Substitutions in a nanobody modelled against a Klebsiella pneumoniae putative glucuronosyltransferase

The target was a putative glucuronosyltransferase from Klebsiella pneumoniae.

Target sequence: MSTPLVSVILPAFNAEMFLRESISSILNQSLKNIELVIINDGSTDSTEDIIKSFSDNRIVYLKNTINLGIIKTLNKGIDNAKGKYIARMDADDISMAK

Starting nanobody, numbered sequentially: EVQLVESGGGLVQPGGSLRLSCAASGVTFDHYVMGWFRQAPGKGREFVATHLEIFGLGRTNYADSVKGRFTISRDNAGNSVYLQMNSLRAEDTAVYYCLFEDLEGGDGPTGIEYWGQGTQVTVSS

Computed backbone of the complex, before any changes:
């Protein structure tokens, strides 16, 4: 994949209730030139399994061994982002699917 | 076709205020960046403030030199962006350019950029 225009930063902690729909809605947007940086912040539910169920090559999966909190998780995502623009999304932003 | 029309520049004393406007036509407000850059004589174009709109969510960013003094906003009709400039200083003197960047039109690291012709802001006693 060439250098993406936008890095979408998606922190996830115990997000099994919303995460599949959130990932799907982001990947289905008309803006295709993205990387989706998903950071699993030490989840203990099905969050990791949901993330790994997607085969889209725009996904960049990062994992914290334990829950480090939203600030450290966002910074890890930003430090690994390659896009010209960085956009934070939360797992419950399901209404973005249009 | 895309057209950007800046207005609101002028001469103002230090400590004063100005409000810049940028009216955009021919654009689609889906996934975009809209904002302001400035260029002082003999210097390169400098980032001032942007509104990034992606997935229906807006985000603003400011240069450190203007934080707390400048505010970017967009009207609900979506055709204009504004830069409210307060507590103006001599170093804010520059030509201010409106940017619109269509993020869907680009291929690779940059979208399709559209620039206005600029409006002069002069801060002088």
């Amino acid at each position: 994949m060439s250098t993406p225009l936008v890095s979408v930063i998606l922190p996830a902690f115990n997000a099994e209730m919303f995460l599949r729909e959130s990932i799907s809605s982001i990947l289905n947007q008309s803006l295709k030139n993205i990387e989706l940086v998903i950071i699993n912040d030490g989840s203990t539910d099905s969050t990791e399994d949901i993330i790994k169920s997607f085969s889209d090559n725009r996904i960049v999966y990062l994992k914290n061994t334990i829950n480090l909190g939203i600030i450290k998780t966002l910074n890890k995502g930003i430090d690994n982002a390659k896009g010209k623009y960085i956009a934070r999304m939360d797992a419950d932003d399901i209404s973005m699917a249009k | 076709e895309v057209q950007l029309v800046e207005s609101g520049g002028g001469l103002v004393q230090p400590g004063g205020s100005l409000r810049l406007s940028c009216a955009a036509s021919g654009v689609t407000f889906d996934h975009y960046v809209m904002g302001w850059f400035r260029q002082a004589p003999g210097k390169g174009r400098e980032f001032v403030a942007t509104h990034l709109e992606i997935f229906g969510l807006g985000r603003t960013n400011y240069a450190d030199s203007v934080k707390g003094r400048f505010t970017i906003s967009r009207d609900n009709a979506g055709n204009s962006v504004y830069l409210q400039m307060n507590s103006l200083r001599a170093e804010d003197t520059a030509v201010y350019y409106c940017l619109f960047e269509d993020l869907e039109g680009g291929d690779g690291p940059t979208g399709i950029e559209y620039w206005g012709q600029g409006t002069q802001v002069t801060v002088s006693s």

All structures and changes in binding were computed, not measured.

1. Swapping H to Y at position 31 and F to M at position 55 appeared roughly neutral for predicted binding. In CDR1, Y31 hydrogen-bonded to target Q29 instead of S30. In CDR2, M55 stayed against target I26, Q29 and M89 and traded V8 for S25, suggesting that a flexible nonpolar chain could replace the ring. The starting design remained the incumbent.

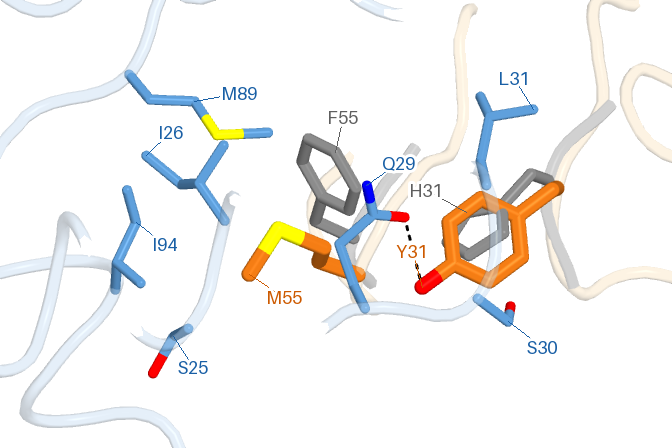
Binder swaps F55M and H31Y near target I26, Q29, S30 and M89, with old side chains gray, new ones orange and target residues blue. Only one of the repeated predictions is pictured each time, with dashes for its possible hydrogen bonds; the text counts only contacts that most of the models share.

2. T to W at position 110 was evaluated, and the result was a looser predicted binder than the incumbent. T110, in CDR3, had only grazed target L5 and K84. The variant could not be placed reliably, so a lack of room for the large indole was only a possible cause.

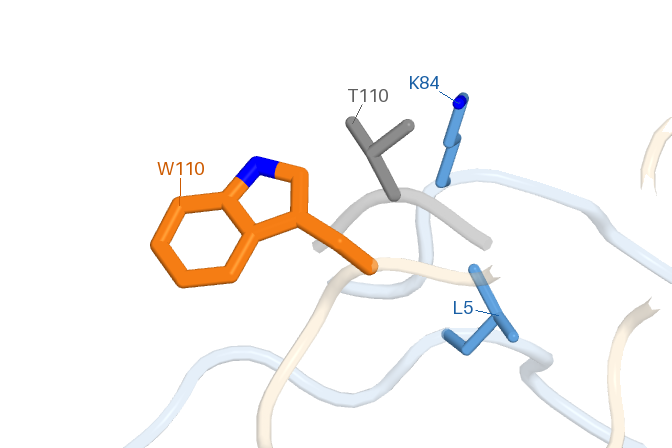
Binder swap T110W near target L5 and K84.

3. The design with V to T at position 33 and F to R at position 55 was predicted to engage the target far less strongly than the incumbent. V33 had rested on target Y85, and F55 on a largely nonpolar patch. No dependable pose emerged, but burying a hydroxyl or a charge at these sites was plausibly costly.

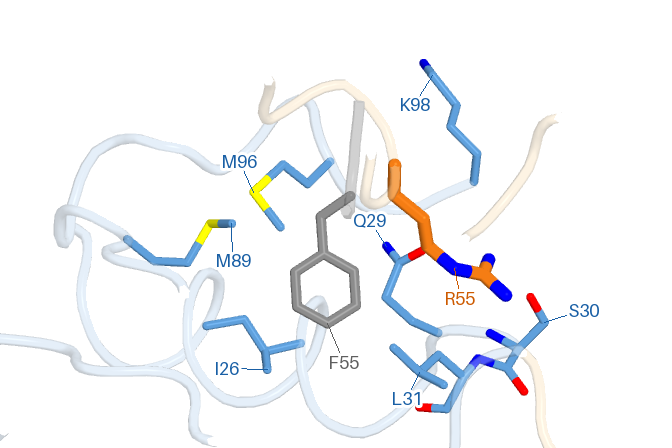
Binder swap F55R, laid onto the earlier pose, near target I26, Q29 and M89.

4. Swapping P to L at position 109 and E to D at position 113 appeared to compromise modelled binding. In CDR3, P109 had touched target T3, and E113 had formed a salt bridge with target K84. The shorter aspartate may have reached that lysine poorly, but the pose was uncertain and neither swap was tested alone.

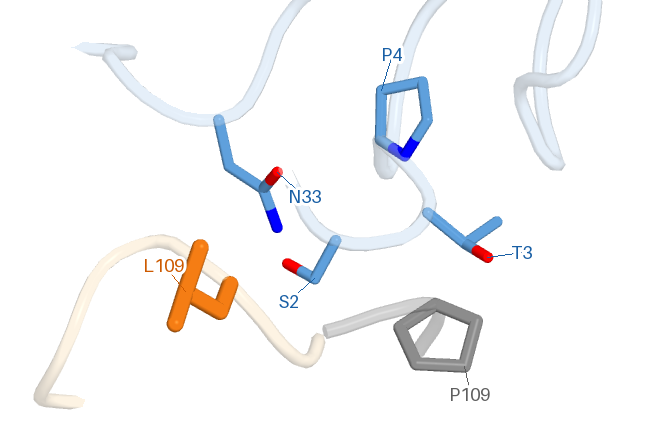
Binder swap P109L, laid onto the earlier pose, near target T3, P4 and N33.

5. Combining F to L at position 55, L to F at position 103 and G to T at position 108 gave a looser predicted binder than the incumbent. Besides F55, this replaced L103, which had leaned on target L5 and Y85, and G108, whose backbone had hydrogen-bonded to target N33. Without a trustworthy pose, the cause remained unclear.

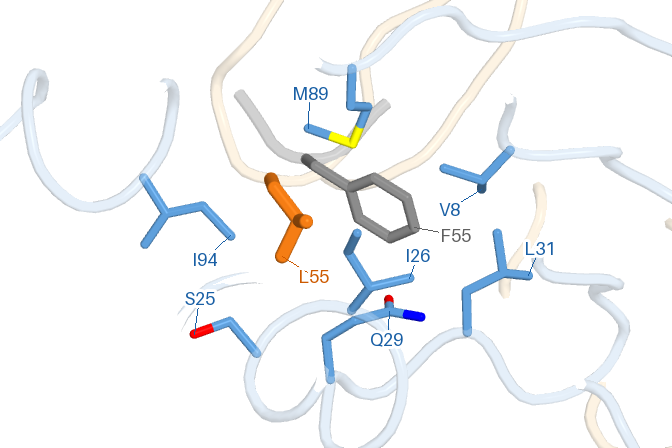
Binder swap F55L near target V8, I26, Q29 and M89.

6. The design with F to G at position 55 was computed to engage the target less strongly than the incumbent. Its placement was uncertain, but glycine had no side chain to cover target V8, I26, Q29 and M89, which suggested that this patch needed filling.

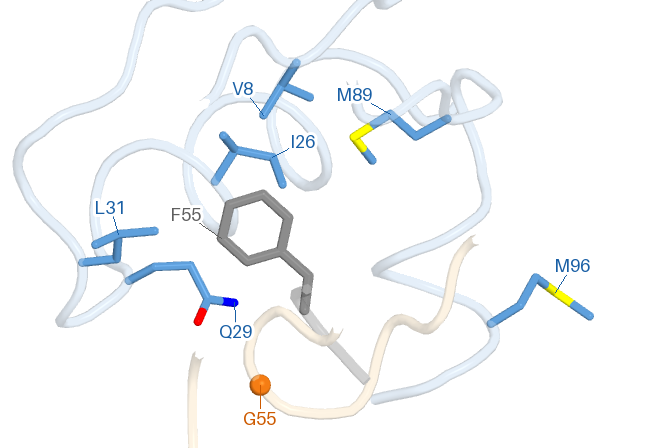
Binder swap F55G near target V8, I26, Q29 and M89.

7. Swapping H to S at position 31, L to I at position 52 and F to M at position 55 appeared to boost predicted binding. Where L52 had met only target Y85, the branched I52 also reached the strand residues V6 and A87. S31 gave up the hydrogen bond to target S30, while binder I54 gained target M89 and binder N61 bonded to the backbone of target I86. M55 sat as in design 1, so better nonpolar packing around I52 was a plausible, unisolated explanation. This design became the incumbent.

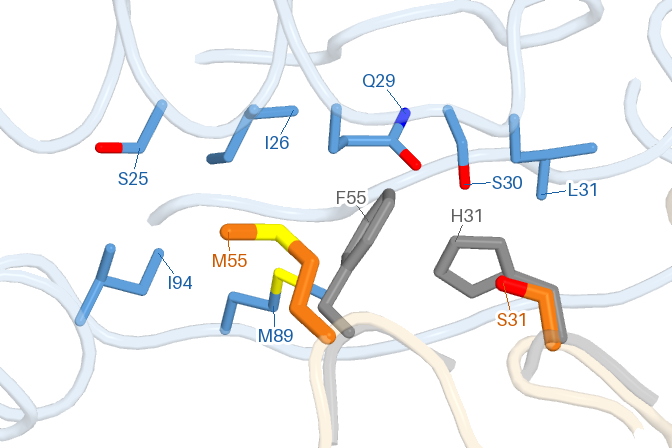
Binder swaps F55M and H31S near target S25, I26, Q29, L31 and M89.

8. L to F at position 103, evaluated alone, yielded a looser predicted binder than the incumbent. The ring reached target V6 and I34 but left Y85, and binder I52 and I54 both lost target V6. The extra bulk in CDR3 seemed to come at the expense of CDR2 packing.

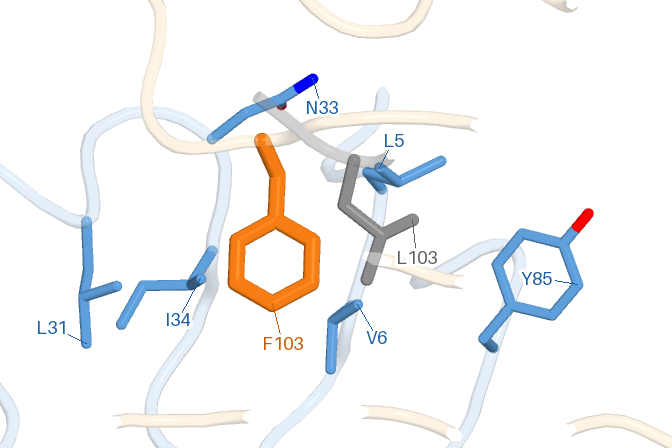
Binder swap L103F near target L5, V6, L31, I34 and Y85.

9. The design with D to S at position 30 and P to N at position 109 was predicted to engage the target more strongly than the incumbent, and replaced it. N109 kept the backbone hydrogen bond to target N33 and added one to the backbone of target K32, which proline's side chain could not offer. Binder S30 only brushed target S30. The new bond was a likely contributor, although the swaps were not separated.

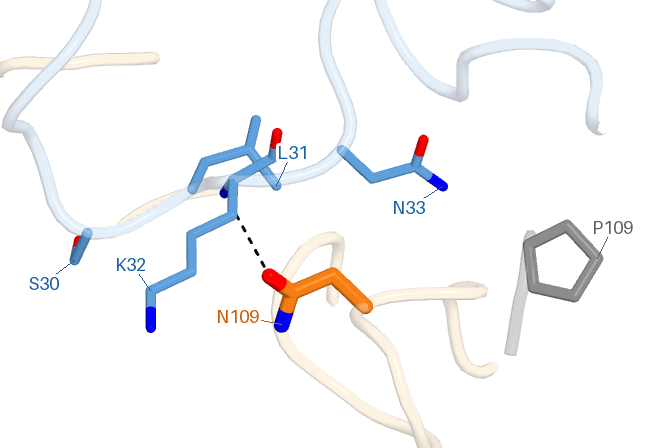
Binder swap P109N near target K32 and N33, with the old binder laid onto the new pose.

10. Swapping L to G at position 57 and L to Q at position 103 appeared to compromise predicted binding severely. L57 had merely skimmed target I94, whereas L103 had nestled among target L5, V6, L31 and Y85. Q103 hydrogen-bonded to the target backbone at S30, K32 and N33, but the binder shifted and its I54 lost target V6, L31 and M89. The polar bonds apparently did not repay the lost packing.

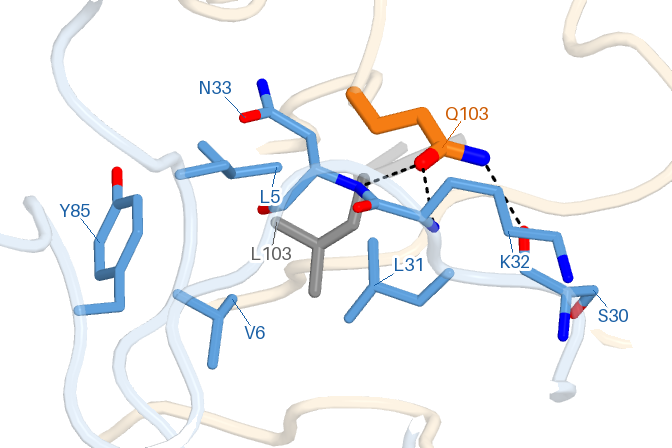
Binder swap L103Q near target L5, V6, S30, K32, N33 and Y85.

11. Together, S to Q at position 30, I to Y at position 54 and E to S at position 104 produced a looser modelled binder than the incumbent. Y54 exchanged target V6 and L31 for V8 and A87. Q30 and S104 made no lasting contact, so the hold of E104 on target S30 and L31 was gone. Either loss could have contributed.

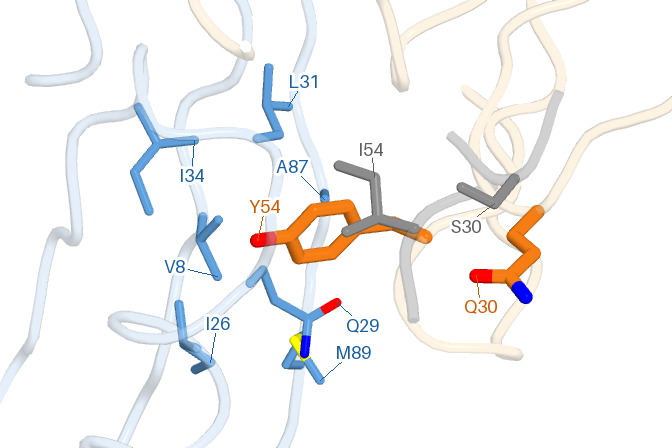
Binder swaps I54Y and S30Q, shown with target V8, L31, A87 and M89.

12. The design with L to S at position 103 and G to E at position 111 was expected to engage the target far less strongly than the incumbent. Small, polar S103 left the nonpolar cluster for target N33, and E111 made only glancing contacts. The pose moved and binder I54 lost target V6 and L31. As in design 10, this suggested that L103 helped seat the whole interface.

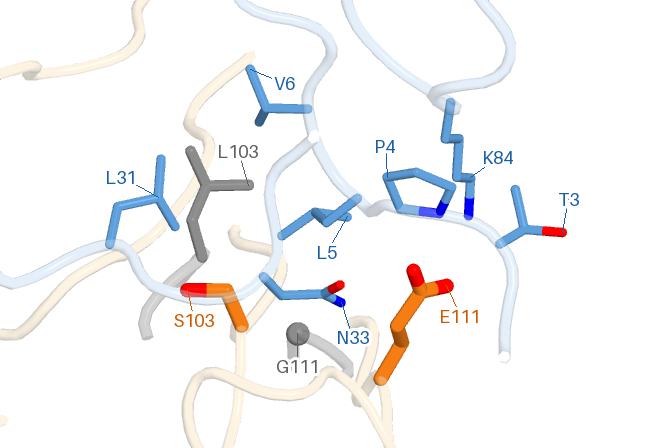
Binder swaps L103S and G111E near target L5, V6, L31, N33 and K84.

13. Swapping E to S at position 104 alone appeared to weaken predicted binding. E104 had hydrogen-bonded to target S30 and lain along that loop at S30 and L31. Serine, presumably too short, kept none of this, which may also have accounted for part of the loss in design 11.

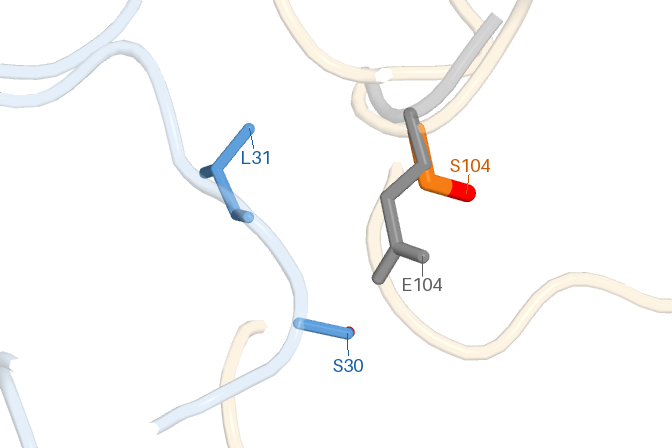
Binder swap E104S near target S30 and L31.

14. R to D at position 59 was evaluated, and the result was a tighter predicted binder than the incumbent. Both residues hydrogen-bonded to the backbone of target R88, but aspartate also formed a salt bridge with it, probably benefiting from the opposite charge. Binder T60 gained a backbone hydrogen bond to target R88, and binder G108 paired with the backbone of target K32 and N33, although M55 lost target M89. This design became the incumbent.

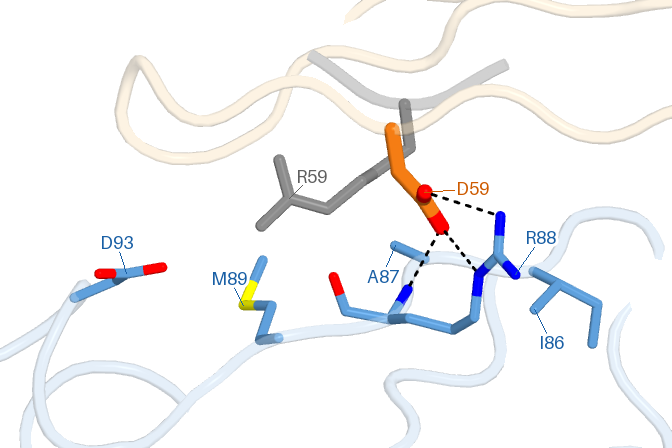
Binder swap R59D near target A87, R88 and D93.

15. The design with S to L at position 31, I to L at position 52 and I to W at position 54 was predicted to engage the target far less strongly than the incumbent. Binder L31 met target L31, and W54 spread to target V8, Q29, I34 and A87. However, binder positions 52, 54 and 103 all lost target V6, hinting that a close fit there mattered more than broad coverage.

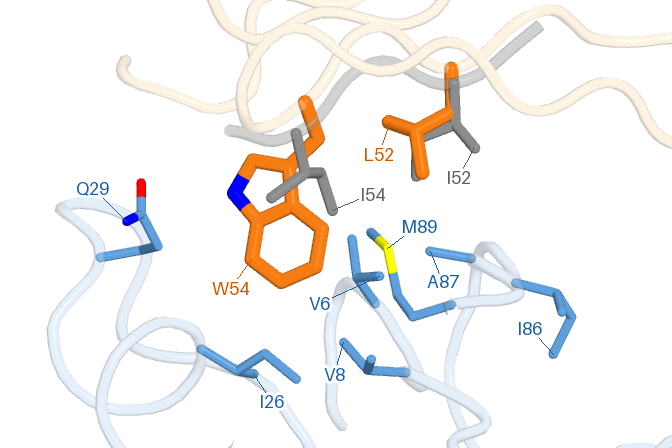
Binder swaps I54W and I52L near target V6, V8, Q29, A87 and M89.

16. Swapping I to Y at position 52 and L to R at position 99 appeared to compromise computed binding greatly. Y52 abandoned target V6 and A87 for M96, and R99 brought a positive charge near target K84. The binder shifted and its I54 lost its nonpolar partners. Crowding, repulsion or both may have been responsible.

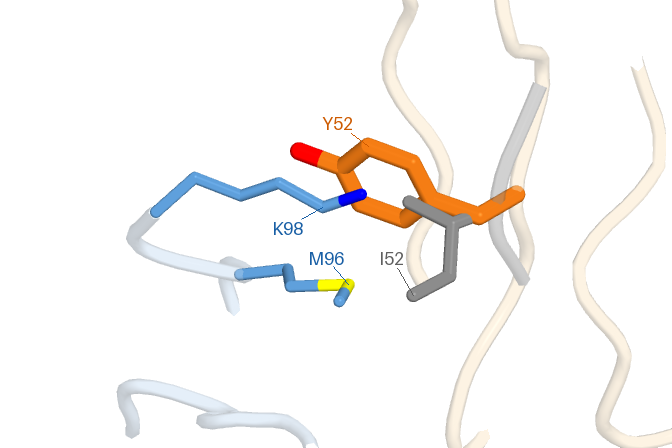
Binder swap I52Y near target M96 and K98, with the old binder laid onto the new pose.

17. Combining D to R at position 59, E to S at position 104 and N to D at position 109 gave a far looser predicted binder than the incumbent. R59 formed a salt bridge with target D93 in place of R88, S104 lost the target loop, and D109 kept its backbone bond to target N33. The result agreed with designs 13 and 14, which had separately favored E104 and D59.

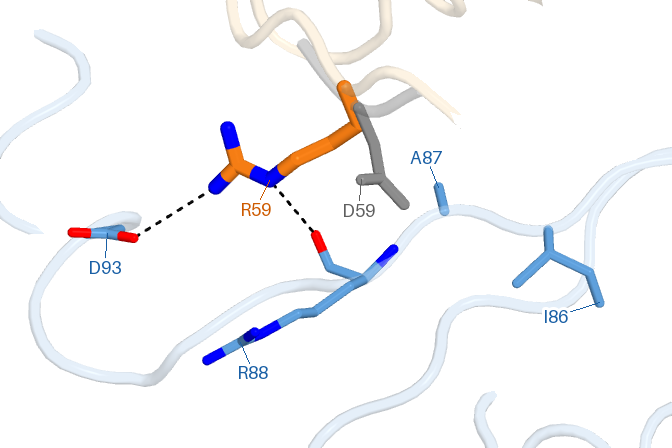
Binder swap D59R near target R88 and D93.

18. The design with V to I at position 33, L to Y at position 57 and E to R at position 104 was predicted to engage the target far less strongly than the incumbent. I33 stayed on target Y85, and Y57 left target I94 for a wider surface including V8, I26 and M89. R104 held target S30 only through its backbone. Losing E104 probably contributed, but the contacts did not explain the size of the drop.

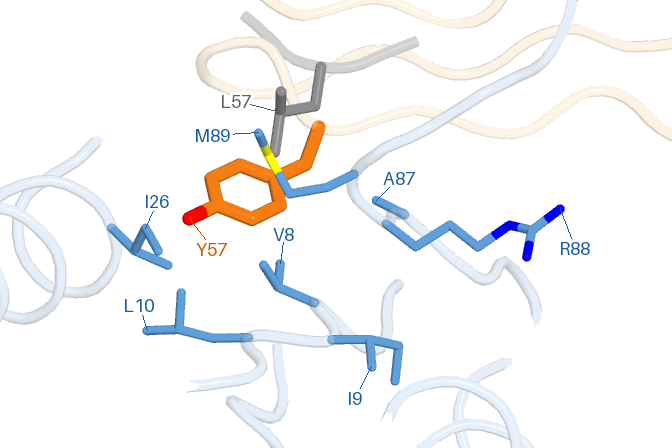
Binder swap L57Y near target V8, L10, I26 and M89, with the old binder laid onto the new pose.

Design 14 was the best overall, with a confidently modelled interface and far better predicted binding than the start. It carried S30, S31, I52, M55, D59 and N109.

Final nanobody: EVQLVESGGGLVQPGGSLRLSCAASGVTFSSYVMGWFRQAPGKGREFVATHIEIMGLGDTNYADSVKGRFTISRDNAGNSVYLQMNSLRAEDTAVYYCLFEDLEGGDGNTGIEYWGQGTQVTVSS

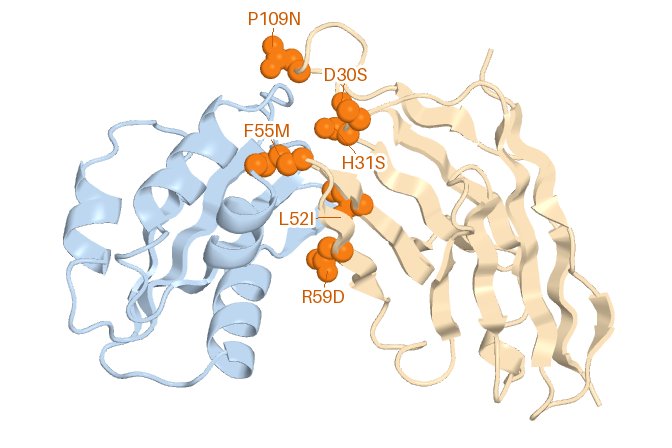
The final complex, with the target pale blue, the binder pale orange and side chains that differ from the start as orange spheres.

The predictions favored a core of medium-sized nonpolar side chains: binder I52, I54 and L103 around target V6, with V33 on target Y85 and methionine or phenylalanine at position 55 against target I26 and Q29. Around this core they favored acidic residues, with D59 facing target R88 and E104 reaching target S30, while E101 and E113 paired with target K84. Binder G108 and N109 added backbone bonds to the target loop at K32 and N33.

Single swaps argued against glycine at binder position 55, arginine at 59, phenylalanine at 103, serine at 104 and tryptophan at 110. Combined swaps argued, less directly, against aromatic residues at 52 and 54, polar residues at 103, and positive charge at 55 or beside target K84.